Biochemist: The site on this DUF1330 domain-containing protein from Citrobacter sp. C1 is mostly helical and mixes greasy side chains with lysines. How does a nanobody cover the hydrocarbon while accommodating all that positive charge?

The target sequence, possibly one domain of the protein, is: MFKKNLLVVLTACTLIFTSAAPAHSVEVTSHAYVIANYDIKDPTIYQKYKDVAGPLVQKYNGKVTVFNESVKAKEGRPHSLFAIAEFPSIEYAERFYNSPEYTAVKKLRVASTDGWVIITKGN

The starting nanobody is: QVQLVESGGGSVQAGGSLRLSCAASGSIFDIVTMGWYRQAPGKQRELVAAIYIGGQTDYADFVKGRFTISRDNAKNTVYLQMNSLKPEDTAVYYCKALVVLDERYGRTANYWGQGTQVTVSS

Computed backbone of the complex, before any changes:
């Protein structure tokens, strides 16, 4: 016998802002390279650098893909040693270069060589 | 600038031991290598031992395991423990630091301490 019922009051306008942020394009990351060309001024000090730097590159997810102490110059006047360490991205290369460990050990390279070192993105 | 102060020299009988200290001050974070050199009367200054920023060490052949170089980073001090001393070890011992002045242009300098006398009697 009784009655009725039902008032469904739907007054909750819960604006659930699920902002699905627009899917930002994931940036395609190029490999990056630490590239060195220099002459060795002090082989004893340079050897101390070399003994530490190789393992350190690997620790920071890089690999030495070129290391040659006597490059064949075809044009221009390069220094005699040429080296390339490849990293997954510029961020990996910068993390290696700016690491506490490399910041210390690179002083051995600076003190024992004359030339240059750069970091660059690849294609 | 780096300043180096040696201490721990003196007189000892053959077979004895001494420990030399070299305290560094100034721009110590730019030091790449520290080492001990010695100069006997009438002889040229020669390397005894070196320690590198990476912790590696080198010794002259005449050391033959008798000396040990070490570093205390908290005190910015390098030590030379000298055991089994011989009369031919008699010399003034100098501390040297190789410093990078400018990483961008690769400029370096050597700094020397004043020396400490070591005398080993027969």
């Amino acid at each position: 016998m009784f009655k009725k019922n039902l008032l469904v009051v739907l007054t909750a306008c819960t604006l659930i802002f699920t902002s699905a942020a627009p899917a930002h394009s994931v940036e395609v990351t190029s490999h990056a390279y630490v590239i060195a060309n220099y002459d060795i001024k002090d082989p004893t000090i340079y050897q101390k650098y070399k003994d530490v730097a190789g393992p350190l590159v690997q620790k920071y997810n890089g690999k030495v893909t070129v290391f040659n102490e006597s490059v064949k110059a075809k044009e221009g006047r390069p220094h005699s040693l040429f080296a390339i360490a490849e990293f997954p991205s510029i961020e990996y290369a910068e993390r290696f270069y700016n690491s506490p460990e490399y910041t210390a050990v690179k002083k051995l390279r600076v003190a024992s060589t004359d030339g240059w070192v750069i970091i660059t993105k690849g294609n | 600038q780096v300043q180096l102060v040696e201490s721990g020299g003196g007189s000892v009988q053959a077979g004895g031991s001494l420990r030399l200290s070299c305290a560094a001050s100034g721009s110590i974070f730019d030091i790449v290598t520290m080492g001990w050199y010695r100069q006997a009367p009438g002889k040229q200054r020669e390397l005894v031992a070196a320690i590198y920023i990476g912790g590696q060490t080198d010794y002259a052949d005449f050391v033959k395991g008798r000396f040990t170089i070490s570093r205390d980073n908290a005190k910015n001090t390098v030590y030379l423990q000298m055991n089994s001393l011989k009369p031919e070890d008699t010399a003034v011992y100098y501390c040297k630091a190789l410093v990078v002045l400018d990483e961008r242009y690769g400029r370096t300098a050597n700094y020397w301490g004043q020396g400490t006398q070591v005398t080993v009697s027969s």

Structural biologist: Every structure and binding effect here is inferred by computation, not observed. Numbering is sequential along each chain, with no antibody scheme. The starting design, our first lead, meets the target with all three CDR loops.

Biochemist: The first candidate is I53V. The binder's Ile53, in CDR2, rests against the target's Ala104 and Leu108. Does the swap weaken or strengthen binding?

Structural biologist: Neither; predicted binding is steady, and the lead stays. Valine, one carbon shorter, keeps Leu108 and lets go of Ala104, so that second contact seems dispensable.

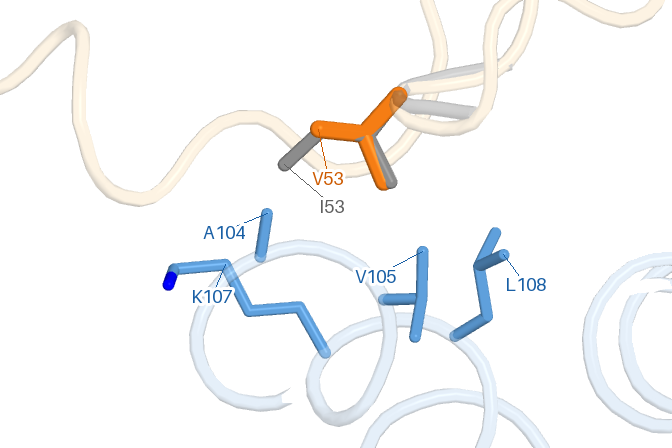
I53V near target Ala104 and Leu108, with the old side chain gray, the new one orange and target residues blue. In every panel, a dashed line is a polar contact in that particular model; the discussion ignores those that don't recur across predictions.

Biochemist: Now I53V with Q56L and G106Q. The binder's Gln56, in CDR2, lies against target Lys48 and hydrogen-bonds to its backbone, while Gly106 in CDR3 grazes target Lys41 and Val110. How would you classify this candidate?

Structural biologist: As strongly affinity-reducing in the prediction, with no reliable placement on the target. Leucine cannot make glutamine's side-chain hydrogen bond, which may matter, but the swaps at 56 and 106 are not separated here.

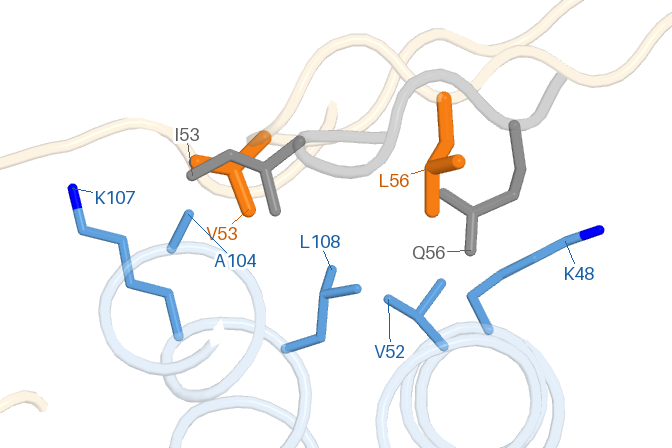
I53V and Q56L with target Lys48, Val52, Ala104 and Leu108.

Biochemist: The binder's Leu98, in CDR3, only brushes target Ile45 and Ala111. With L98S, would the complex be more or less stable?

Structural biologist: Far less stable, the model says, and its arrangement becomes uncertain. Such faint contacts don't explain that. Perhaps leucine supports the binder's own loops in a way that small, polar serine cannot.

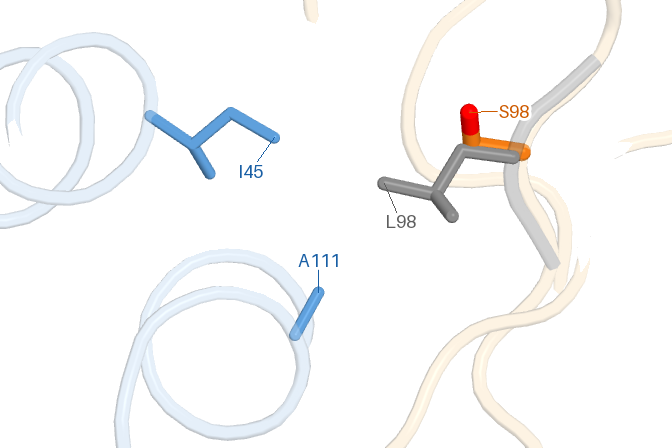
L98S laid onto the earlier design's pose, beside target Ile45 and Ala111.

Biochemist: Suppose T33G and Q56I were present. The binder's Thr33, in CDR1, just reaches target Ile45, and Gln56 has its hold on Lys48. Would this be a poorer binder?

Structural biologist: Yes, a much poorer one by prediction, with no trustworthy pose. Glycine may loosen CDR1, and isoleucine cannot supply the hydrogen bond. Either could be responsible.

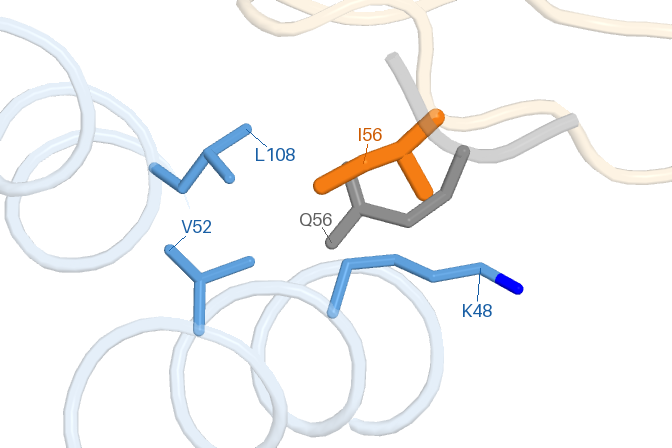
Q56I with target Lys48, Val52 and Leu108.

Biochemist: Take Y52Q, Q56W and L98M. The binder's Tyr52, in CDR2, sits against target Lys48 and Leu108; Gln56 also meets Lys48, and Leu98 skims Ile45 and Ala111. How would that fare against the current lead?

Structural biologist: Likely far worse, and the model cannot settle on a binding mode. Removing a ring at 52 and adding a bulky one at 56 may spoil the fit around Lys48, though no single swap can be blamed.

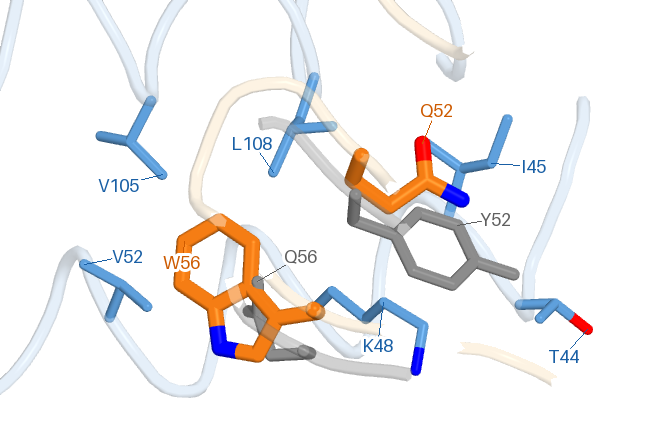
Q56W and Y52Q with target Ile45, Lys48, Val52 and Leu108.

Biochemist: What about V32T, Y52K and D58S? The binder's Val32, in CDR1, nestles against target Lys107, Leu108 and Ala111. Tyr52 covers Lys48 and Leu108, and Asp58 in CDR2 forms a salt bridge with Lys48. Do these swaps undermine what the lead does well?

Structural biologist: Yes, severely in the prediction, and no dependable pose emerges. Each has a plausible cost: a hydroxyl on a greasy patch, a positive charge beside Lys48, and the removal of that lysine's acidic partner.

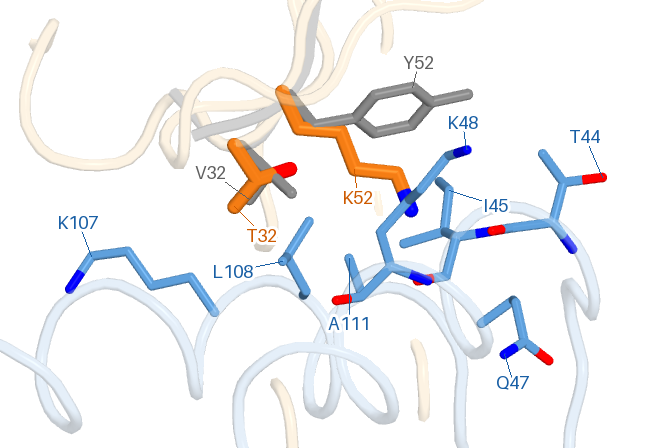
Y52K and V32T laid onto the earlier design's pose, with target Lys48, Lys107, Leu108 and Ala111.

Biochemist: Consider T33V, at the binder threonine that just reaches target Ile45. Does it weaken or strengthen binding?

Structural biologist: It strengthens predicted binding, and this candidate becomes the current lead. Val33 now packs properly against Ile45. Valine keeps threonine's branched shape but has a methyl for the hydroxyl, which probably suits a hydrocarbon neighbour better.

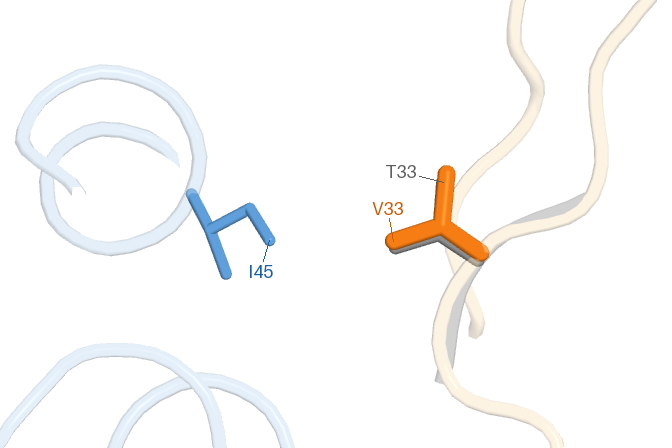
T33V beside target Ile45.

Biochemist: D58E lengthens the binder's acid that pairs with target Lys48. Is that affinity-enhancing, affinity-reducing or neutral?

Structural biologist: Sharply affinity-reducing, as computed, leaving the binder's position in doubt. The charge is unchanged, so I infer that reach and geometry matter: one extra methylene may misplace the carboxylate.

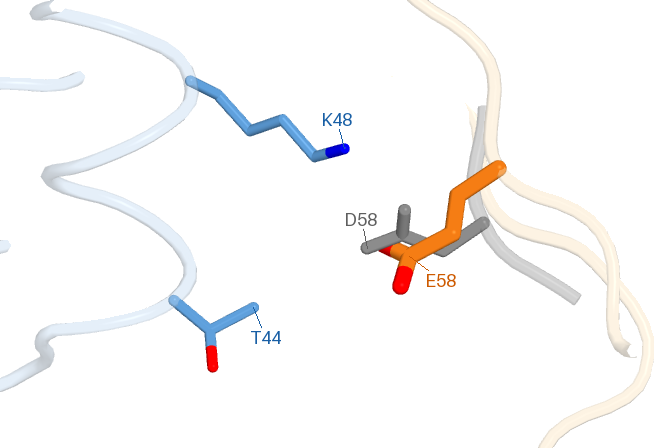
D58E with target Thr44 and Lys48.

Biochemist: If G106Q went in alone, replacing the binder glycine that grazes target Lys41 and Val110, would the complex be more or less stable?

Structural biologist: Less stable in the model, so the lead stands. Gln106 finds no lasting partner, and contacts shift elsewhere. The binder's Val100 loses Val110, its Glu103 loses a salt bridge to Lys106, and its Val32 trades Lys107 for Ile45. Binder Asp30 gains a salt bridge to Lys107, and Ile53 also meets that lysine. In this background, glutamine seems to disturb how CDR3 sits.

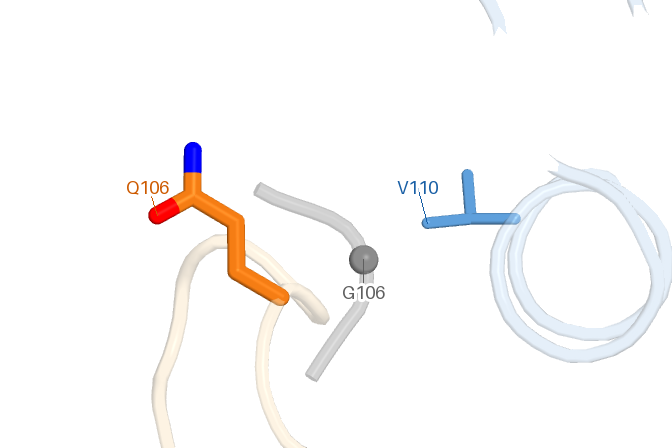
G106Q near target Val110.

Biochemist: Suppose we had I53V and V100L. The binder's Ile53 touches target Ala104 and Leu108, and Val100 in CDR3 touches Val110 and Ala111. Would binding be poorer?

Structural biologist: No, it is expected to be better, and both swaps enter the lead. Val53 keeps only Leu108. Leu100 retains both partners and adds Lys107, while the binder's Gly106 gains a backbone hydrogen bond to Lys41. Leucine's longer reach toward the lysine's hydrocarbon stem is a plausible reason, since I53V was neutral earlier, but V100L is never tested alone.

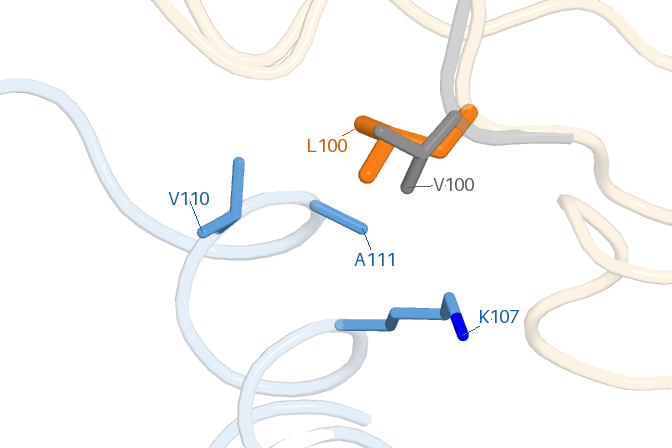
V100L with target Lys107, Val110 and Ala111.

Biochemist: Were the binder to carry D58Y, putting a ring where aspartate pairs with target Lys48, how would it compare with the current lead?

Structural biologist: Likely much worse. The salt bridge goes, and Tyr58 makes no consistent contact in return. Together with the glutamate result, this suggests that the position needs both aspartate's charge and its short length.

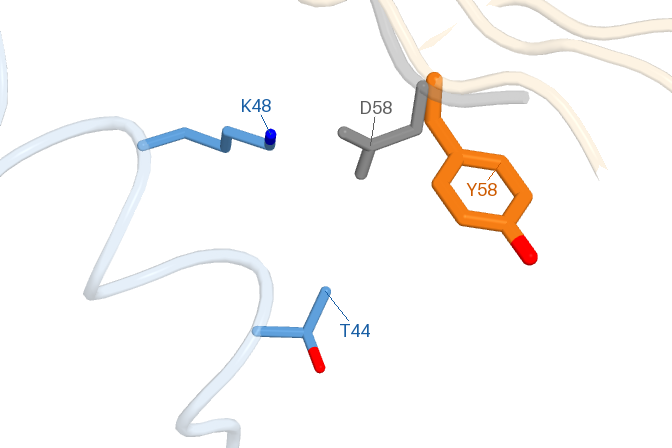
D58Y with target Thr44 and Lys48.

Biochemist: Next come F29R, V32P and D102G. The binder's Phe29, in CDR1, skims target Lys107; Val32 meets Lys107, Leu108 and Ala111; and Asp102 in CDR3 brushes Val110. Do they undermine the lead?

Structural biologist: Yes, heavily, according to the prediction. Pro32 keeps only Ala111, Arg29 and Gly102 have no stable contacts, and Gly106 loses its bond to Lys41. The binder's Asp30 packs and forms a salt bridge with Lys107, and its Tyr105 hydrogen-bonds to Arg109, apparently without compensating. Lost packing at 32 may contribute, as may added positive charge near a basic surface.

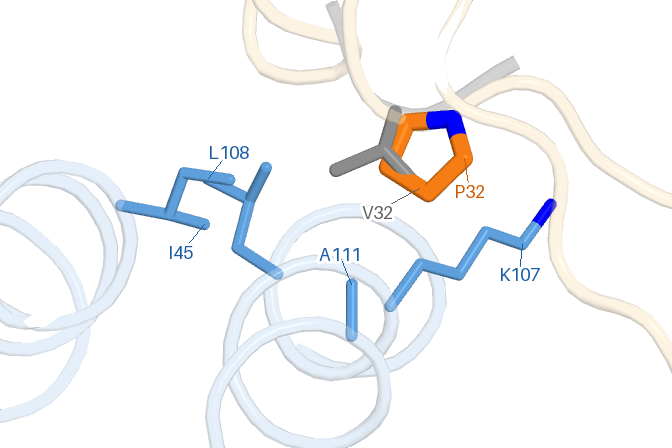
V32P with target Ile45, Lys107, Leu108 and Ala111.

Biochemist: Take I28T, F29D and G106Q. The binder's Ile28, in CDR1, has no regular target contact, Phe29 skims Lys107, and Gly106 bonds through its backbone to Lys41. Is binding weakened or strengthened?

Structural biologist: Strengthened, as modelled, and all three swaps join the lead. Gln106 now hydrogen-bonds to the backbones of target Val110, Thr113 and Gly115, makes a further hydrogen bond to Thr113, and packs against Val110 and Asp114. Thr28 stays out of contact, Asp29 still only skims Lys107, and Leu100 loses Ala111.

An amide can both donate and accept hydrogen bonds, which suits exposed backbone where a helix gives way to a loop. Yet G106Q alone lowered predicted binding earlier, so its fit seems to depend on the other swaps, perhaps Leu100 or the acid at 29. The credit belongs to the combination.

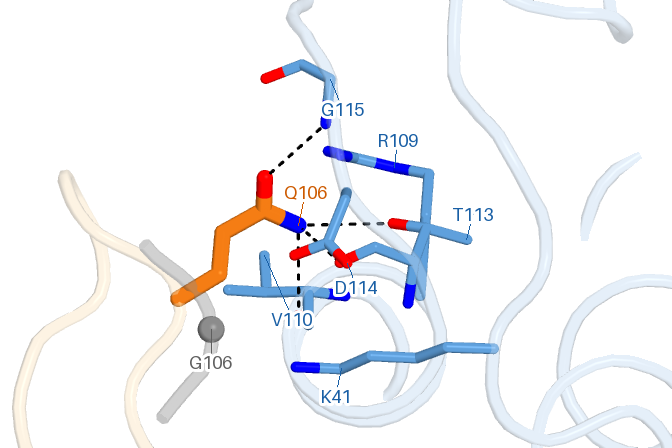
G106Q with target Lys41, Val110, Thr113, Asp114 and Gly115.

Biochemist: In the current lead, the binder's Tyr52 lies against target Ile45, Lys48 and Leu108. How would you classify Y52G?

Structural biologist: As strongly affinity-reducing by computation, with no convincing pose. This swap isolates the tyrosine. Its ring probably bridges the two helical stretches, and glycine would leave a gap and a floppier loop.

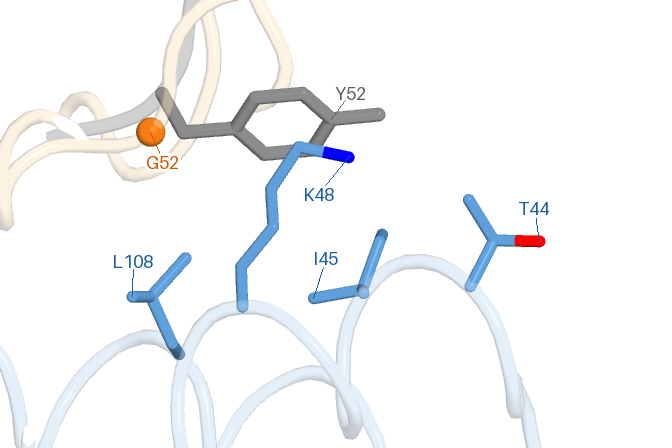
Y52G with target Ile45, Lys48 and Leu108.

Biochemist: And Y52P, L100R and E103D? Tyr52 has those same partners, the binder's Leu100 rests on target Lys107 and Val110, and Glu103 in CDR3 pairs with Lys106 while touching Val110. Would the complex be more or less stable?

Structural biologist: Far less stable in the prediction, with no well-defined placement, so the lead is unchanged. Losing the aromatic ring could suffice, judging by Y52G. Arginine near Lys107 and a shorter acid at 103 may add to the cost.

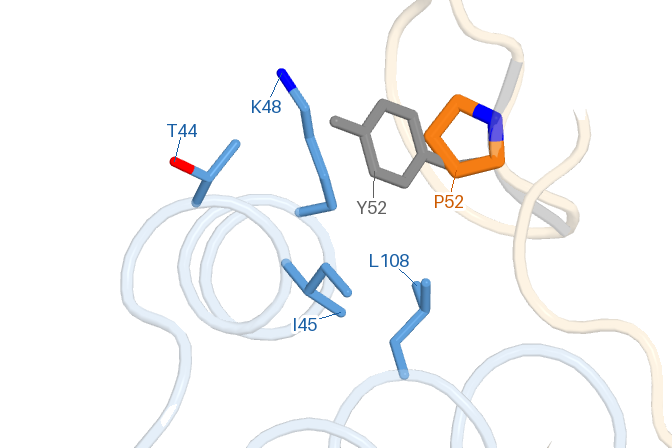
Y52P laid onto the earlier design's pose, with target Ile45, Lys48 and Leu108.

Biochemist: Which design comes out best overall?

Structural biologist: The one carrying I28T, F29D, T33V, I53V, V100L and G106Q. It is predicted to bind far better than the start, with a confidently modelled interface.

Its sequence is: QVQLVESGGGSVQAGGSLRLSCAASGSTDDIVVMGWYRQAPGKQRELVAAIYVGGQTDYADFVKGRFTISRDNAKNTVYLQMNSLKPEDTAVYYCKALVLLDERYQRTANYWGQGTQVTVSS

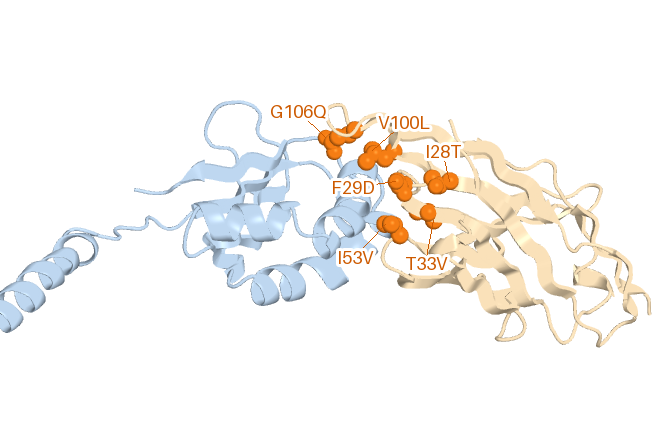
The whole final complex, with the target pale blue, the binder pale orange and side chains that differ from the start as orange spheres.

Biochemist: So what does this target want from a binder?

Structural biologist: The predictions favor a hydrophobic centre over target Ile45, Leu108, Val110 and Ala111. The binder supplies it with valines at 32 and 33, tyrosine at 52, valine or isoleucine at 53 and leucine at 100, with Thr108 also resting on Ala111. Around that they favor precisely placed polar groups: binder Gln56 and Asp58 at target Lys48, binder Glu103 at Lys106, and, given the accompanying swaps, binder Gln106 against the backbone of Val110, Thr113 and Gly115.

They argue against removing the ring at 52, replacing Asp58 even with glutamate, or putting serine in place of Leu98. Replacing Gln56 or adding positive charge near the target's lysines also looks unfavorable, although that evidence comes only from combined swaps.